The target is a bacterial protein of the acyl-CoA dehydrogenase family, possibly a single domain of it. The site is a largely helical surface with a glycine- and proline-rich loop, and the binder is a 65-residue minibinder with two helices.

Target sequence: MRFLPTEEQVAFAEAIDEIVEGAGGADIARSWADGDTAAGLALWEQFAELGLLGLRVSEDEGGFGGSLSDLVVVFERLGYHGIPGPYLETVALLPGLVDAATRGELAAGAIATASVDGVA

Starting binder: HKLSKEEKEREKAMLVNAYLRMFGKAIKKYEKEYEEGKMSEETVNKLINSYLNDFKTLLEVLKKS

Backbone model:
């Protein structure tokens, strides 16, 4: 058992499941691949409100202030539902690559393309 | 981040593992959708390629950190 989630992580995972099912479930990925991103973007906005997009952004900067183990739980649920979109970039990579003002925007749901010119 | 070398390597491994678990579950989801006639092979390939591109980005970022 690689990662046994806490009660708070289970609740977060359950919230993700409920939001995805309410937003269209399996149809989200299919429509996204066909160029219809409306459902995926609506899901993105709900995840911003949940704190998912700012998971790795500090509370002082408008984020959730979550841990790497929280990220493992979140990504497992996104994969289970087959959710498309720049979640790896936004949640896991960009917070360490951008300034504080931009981290706040990521947490609020701004979609950004990473500029990875010699980063880290 | 006041992490030791060992802690930094553990975090990188956790992130790679998290991503691979996510990708593996997404593949299973897309394969099921394809088998049920709900998703075309072309659509499945587009979604899988999107994940592969993200993995390449992850590896490049980790190589420099």
């Amino acid at each position: 058992m690689r990662f046994l989630p806490t009660e708070e992580q289970v609740a977060f995972a359950e919230a993700i499941d409920e939001i995805v099912e309410g937003a269209g479930g399996a149809d989200i990925a299919r429509s996204w691949a066909d160029g219809d991103t409306a459902a995926g973007l609506a899901l993105w906005e709900q995840f911003a409100e949940l704190g998912l997009l700012g998971l790795r952004v500090s509370e002082d900067e408008g984020g959730f202030g979550g841990s790497l183990s929280d990220l493992v739980v979140v990504f497992e649920r996104l994969g289970y539902h087959g959710i498309p979109g720049p979640y790896l970039e936004t949640v896991a990579l960009l917070p360490g690559l951008v300034d504080a003002a931009t981290r706040g925007e990521l947490a609020a749901g701004a979609i950004a393309t990473a500029s990875v010119d010699g980063v880290a | 981040h006041k992490l030791s070398k060992e802690e930094k390597e553990r975090e990188k491994a956790m992130l790679v593992n998290a991503y691979l678990r996510m990708f593996g579950k997404a593949i299973k989801k897309y394969e099921k959708e394809y088998e049920e006639g709900k998703m075309s092979e072309e659509t499945v390939n587009k979604l899988i390629n999107s994940y592969l591109n993200d993995f390449k980005t992850l590896l490049e970022v980790l190589k420099k950190s």

All structures and binding outcomes here come from computation, not from measurement. Each mutant is built on the running best and compared with it, beginning with the starting binder. Mutated positions always belong to the binder.

## Mutant 1: position 21

The mutation is R to K at position 21, in the first helix, where the arginine grazes target E76. Predicted binding is unchanged, so the starting binder stays. The lysine makes no lasting contact, suggesting that the arginine's contributes little.

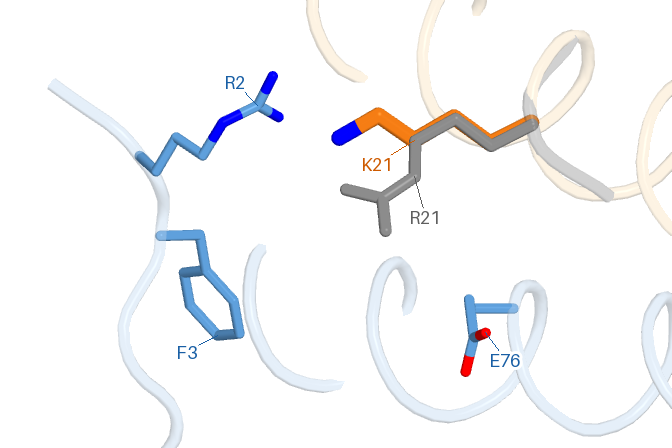
R to K at position 21 near target E76, with the old side chain gray, the new one orange and target residues blue. The close-ups each come from a single predicted structure, whose polar contacts are dashed; the text goes by what most predictions agree on, which may be fewer bonds.

## Mutant 2: position 51

In the second helix, Y51 hydrogen-bonds to the backbone of target I83. Changing Y to F at position 51 is predicted to be tolerated but is not adopted. Phenylalanine only brushes I83, while binder L47 gains contact with target P84. The hydroxyl appears dispensable when the ring remains.

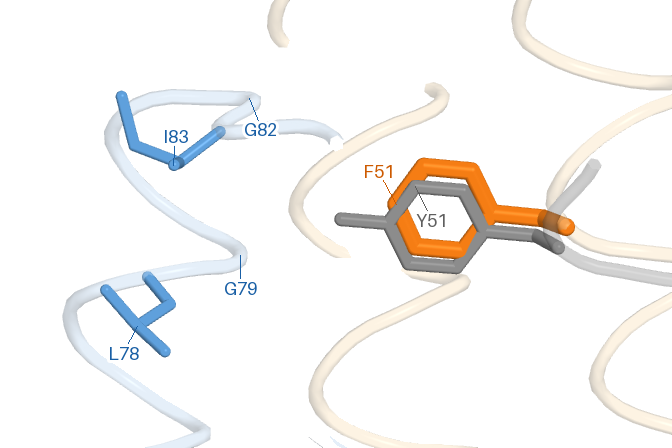
Y to F at position 51, with target G82 and I83.

## Mutant 3: position 65

S to I at position 65 replaces the last residue, which has no steady contact with the target. Predicted binding stays level, and the serine stays too. Isoleucine just reaches target L97, probably too lightly to matter.

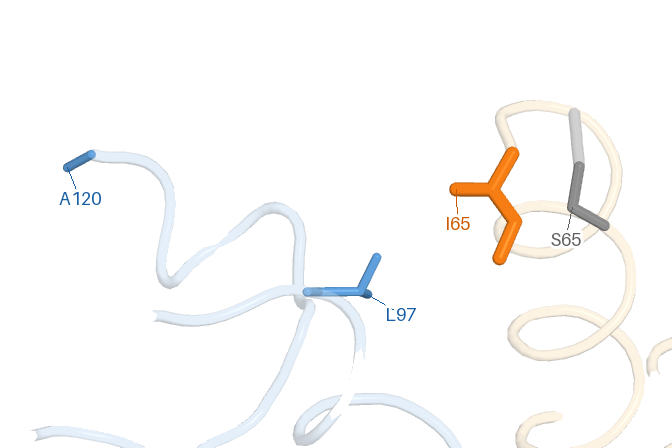
S to I at position 65, with target L97 and A120.

## Mutant 4: positions 18 and 54

This mutant combines A to Q at position 18 with D to K at position 54. Binder A18 rests against target V72, and binder D54 against target L88. The pair is predicted to impair binding severely and is dropped. No reliable bound arrangement emerges. Glutamine may be too large and polar for the alanine's spot, but this mutant cannot separate the two mutations.

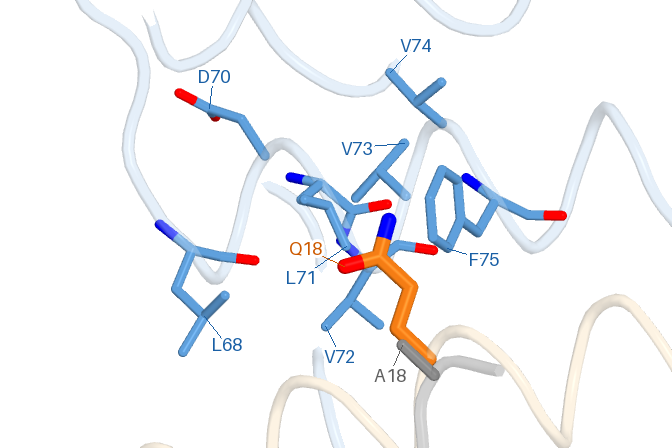
A to Q at position 18, overlaid on the earlier design's pose, with target L71, V72 and F75.

## Mutant 5: position 22

Binder M22, in the first helix, lies against target F75 and G79. With M to I at position 22, predicted binding is sharply reduced, so methionine stays. The mutant cannot be placed with confidence. Both residues are hydrophobic, so shape is the likely issue: isoleucine branches near the backbone and lacks methionine's flexible reach.

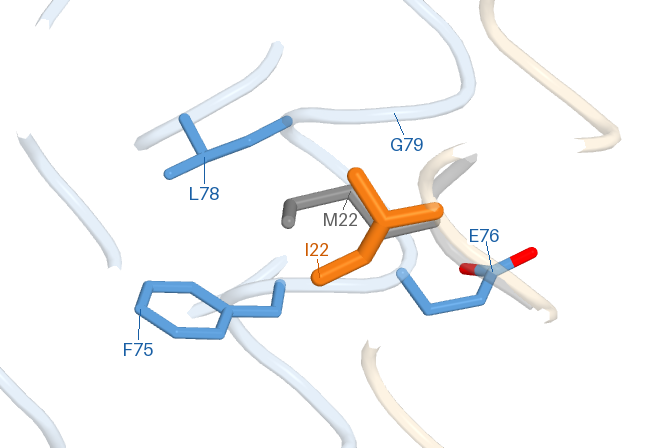
M to I at position 22, with target F75, L78 and G79.

## Mutant 6: positions 19 and 54

Y to Q at position 19 comes with D to E at position 54, and both original residues contact target L88. The mutant underperforms in silico and is set aside. Q19 still meets L88, while E54 only skims target G85, P86 and L88. Poorer coverage of that leucine could be responsible, through either mutation.

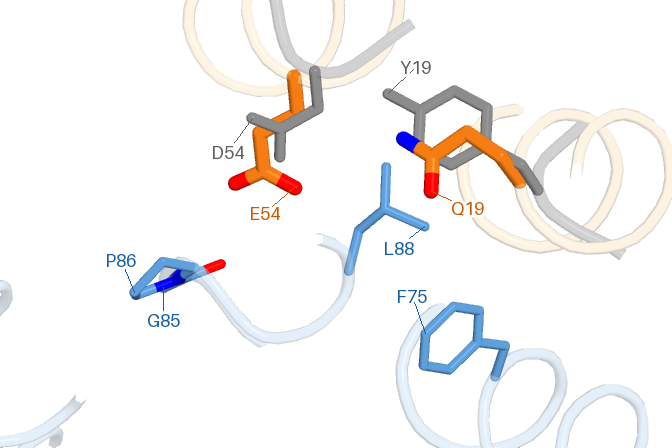
Y to Q at position 19 and D to E at position 54, with target G85, P86 and L88.

## Mutant 7: positions 19 and 30

Here the mutations are Y to L at position 19 and Y to M at position 30. Y19 touches target L88, and Y30 lies against target G82 and hydrogen-bonds to its backbone. The combination is predicted to be very damaging and is discarded. L19 keeps the L88 contact, but M30 holds on to nothing. That makes the lost loop contact the likelier cause, though it is not isolated.

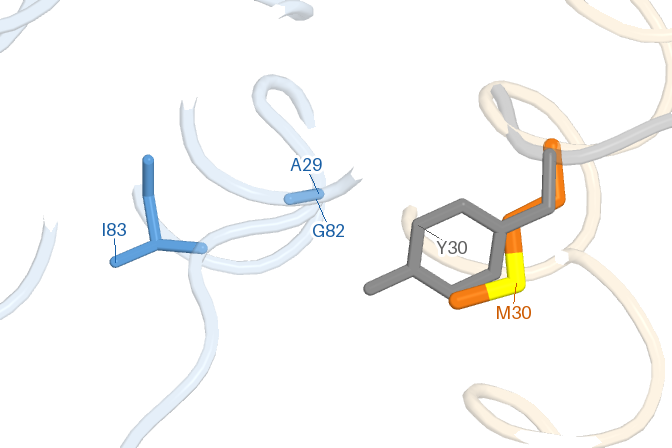
Y to M at position 30, with target A29, G82 and I83.

## Mutant 8: positions 33 and 61

E to D at position 33 and V to A at position 61 shorten side chains that touch target A26 and L93, respectively. Predicted binding is essentially unchanged, and neither is kept. D33 now grazes target A26, and A61 still meets L93. These outlying positions seem to accept smaller residues.

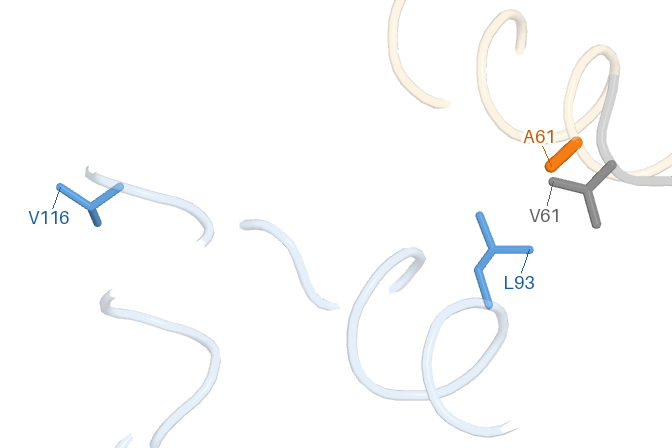
V to A at position 61, with target L93 and V116.

## Mutant 9: positions 22 and 54

M to K at position 22 is paired with D to K at position 54, replacing residues that contact target F75 and G79, and target L88, respectively. Predicted binding is greatly reduced, so the starting binder remains. There is no trustworthy pose to inspect. A charge beside F75 is plausibly costly, and mutant 5 already shows that position 22 is sensitive.

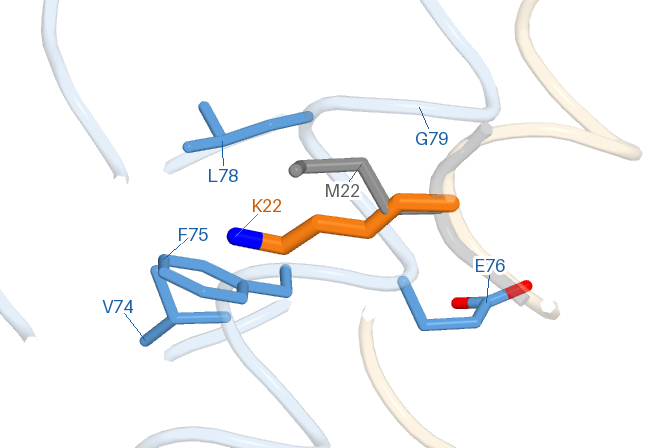
M to K at position 22, overlaid on the earlier design's pose, with target F75, L78 and G79.

## Mutant 10: positions 29 and 64

The mutations are K to F at position 29 and K to Y at position 64. Binder K29 touches target H81, while K64 has no steady partner. Together they are predicted to improve binding greatly, and this becomes the running best.

F29 spreads across target A26, H81 and G82, whereas Y64 stays clear of the target. A flat ring covering the loop is an appealing explanation, but the gain can only be credited to the pair.

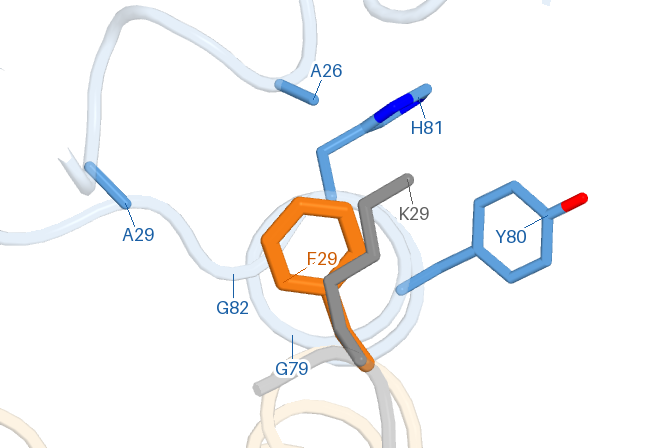
K to F at position 29, with target A26, H81 and G82.

## Mutant 11: position 54

In the new running best, binder D54 sits near target E89, another negative charge. D to Y at position 54 is predicted to impair binding and is not kept. Tyrosine hydrogen-bonds to the backbone of target G85 and contacts G85, P86 and E89. These contacts do not explain the loss, but removing the like charge is evidently not enough.

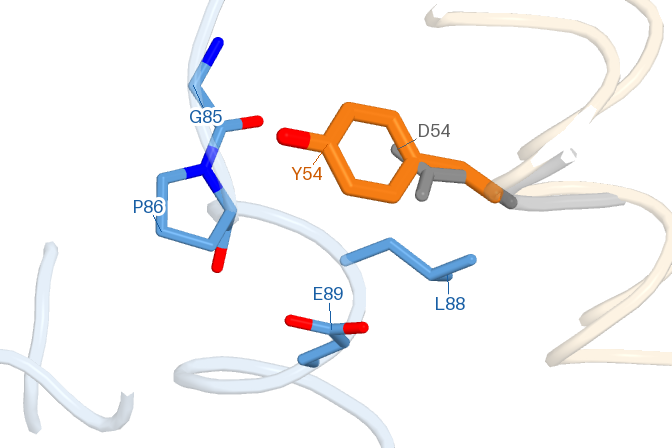
D to Y at position 54, with target G85, P86 and E89.

## Mutant 12: positions 33 and 38

E to D at position 33 accompanies K to E at position 38, in the binder's connecting loop. The old residues lightly touch target A26 and R30, respectively. The mutant underperforms the running best in silico and is dropped. Both new acids form salt bridges with target R30, so the contacts leave the decline unexplained. Exposed charge pairs often contribute little.

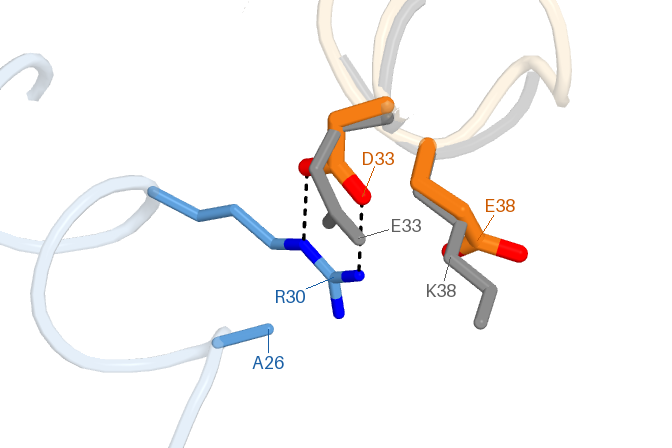
E to D at position 33 and K to E at position 38, with target A26 and R30.

## Mutant 13: positions 25 and 29

This mutant has K to G at position 25 and F to K at position 29. K25 contacts target G79 and forms a salt bridge with target E76, while F29 covers target A26, H81 and G82. The pair is predicted to be tolerated, leaving the running best in place.

G25 brushes target G79 and Y80, and K29 reaches H81 and G82. Binder A18 gains contacts with target L71 and F75, and binder R21 with target V72, which may compensate. Neither the salt bridge nor the phenylalanine looks essential.

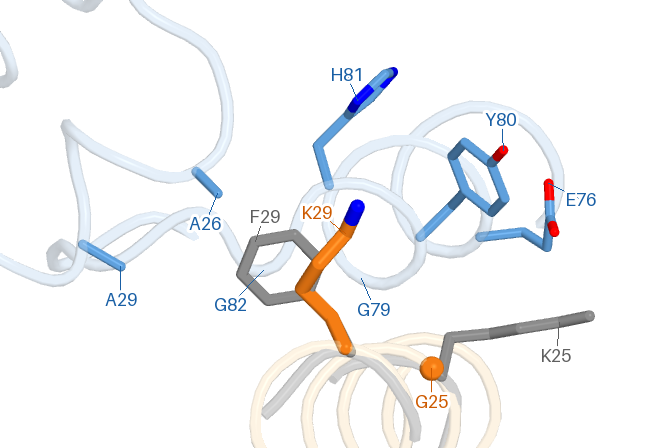
K to G at position 25 and F to K at position 29, with target E76, G79, H81 and G82.

## Mutant 14: position 54

D to K at position 54 is now made alone, replacing the aspartate next to target E89. It is predicted to be advantageous and joins the running best. The lysine lies against E89 and forms a salt bridge, probably turning repulsion into attraction. This points to the other mutations as the trouble in mutants 4 and 9, although those had a different background.

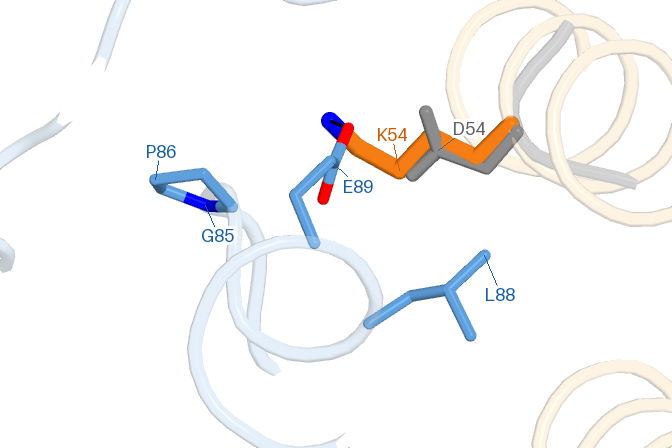
D to K at position 54, with target L88 and E89.

## Mutant 15: positions 26 and 29

A to S at position 26 is combined with F to E at position 29. Binder A26 makes a backbone-to-backbone hydrogen bond with target G79, and F29 covers target A26, H81 and G82. Predicted binding is drastically reduced, and both are rejected. No dependable pose is found. A hydroxyl at so close an approach, or an acid facing the loop's carbonyls, could be responsible.

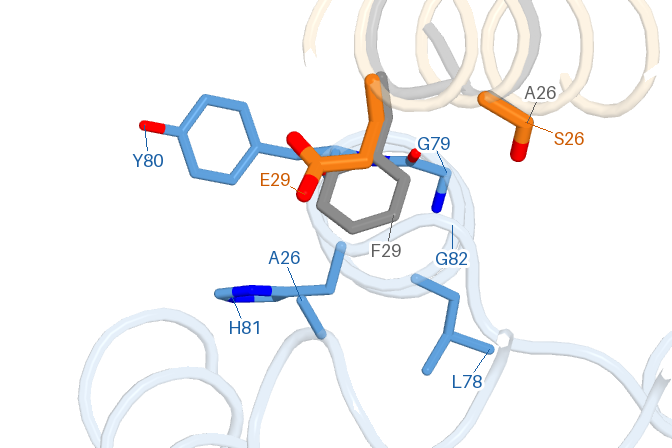
A to S at position 26 and F to E at position 29, overlaid on the earlier design's pose, with target G79, H81 and G82.

## Mutant 16: positions 29 and 57

F to N at position 29 comes with T to Y at position 57. F29 has the same loop contacts as before, and T57 grazes target L93. Predicted binding is about the same, so neither is carried forward. N29 hydrogen-bonds to the backbone of target Y80 and touches G82, while Y57 contacts target E89, L93 and V116. These may offset the missing ring.

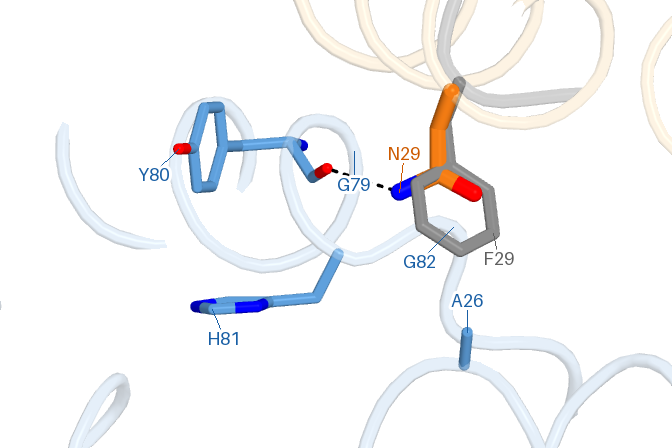
F to N at position 29, with target Y80, H81 and G82.

## Mutant 17: position 51

Y to Q at position 51 replaces the tyrosine that hydrogen-bonds to the backbone of target I83. It is predicted to impair binding, so tyrosine stays. Glutamine makes only slight contact with I83, and binder Y30 loses its hydrogen bond to target G82. Since phenylalanine is tolerated in mutant 2, the ring probably matters more than the hydroxyl.

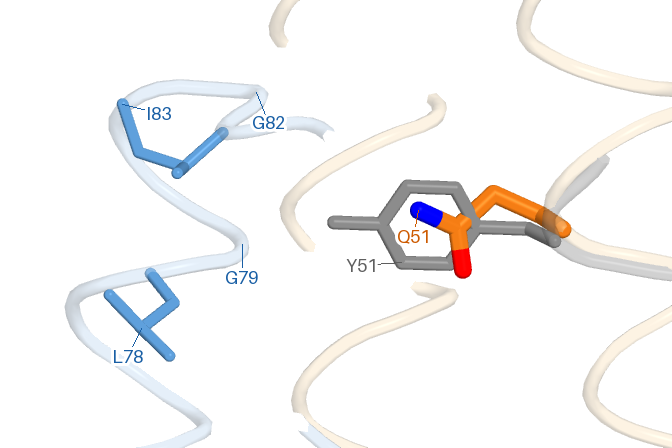
Y to Q at position 51, with target G82 and I83.

## The overall best design

Mutant 14 is the best overall, carrying K to F at position 29, D to K at position 54 and K to Y at position 64. It far outperforms the starting binder in silico, with a confidently predicted interface.

Final binder: HKLSKEEKEREKAMLVNAYLRMFGKAIKFYEKEYEEGKMSEETVNKLINSYLNKFKTLLEVLKYS

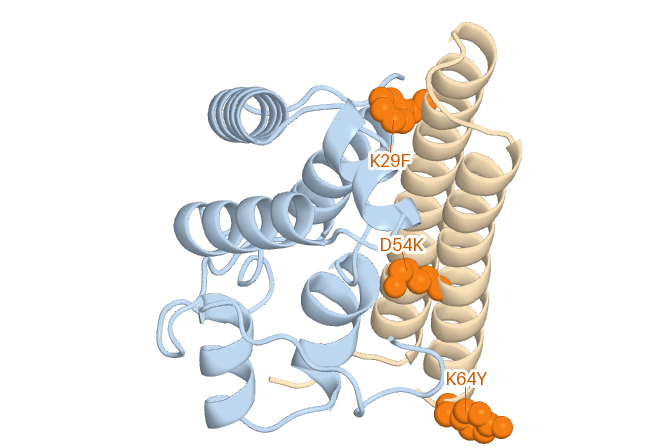
The final complex, with the target pale blue, the binder pale orange and the mutated side chains as orange spheres.

## What this target wants

The predictions favor a flexible hydrophobic methionine at binder position 22, against target F75 and L78, and a lysine at 54, facing target E89. They favor an aromatic ring at 51 and, less certainly, tyrosine at 30, both meeting the target's loop at G82 and I83. Alanines at 18 and 26 and tyrosine at 19 are safest left alone, although each is only changed alongside another mutation.

Phenylalanine at 29 with tyrosine at 64 gives the largest predicted gain, yet 29 also accepts lysine or asparagine in combination with other mutations. Positions 21, 25, 61 and 65 look permissive.

The predictions argue against isoleucine or lysine at 22, tyrosine or an acid at 54, glutamine at 51, and serine at 26 together with glutamate at 29. They also give no reason to add salt bridges around target R30.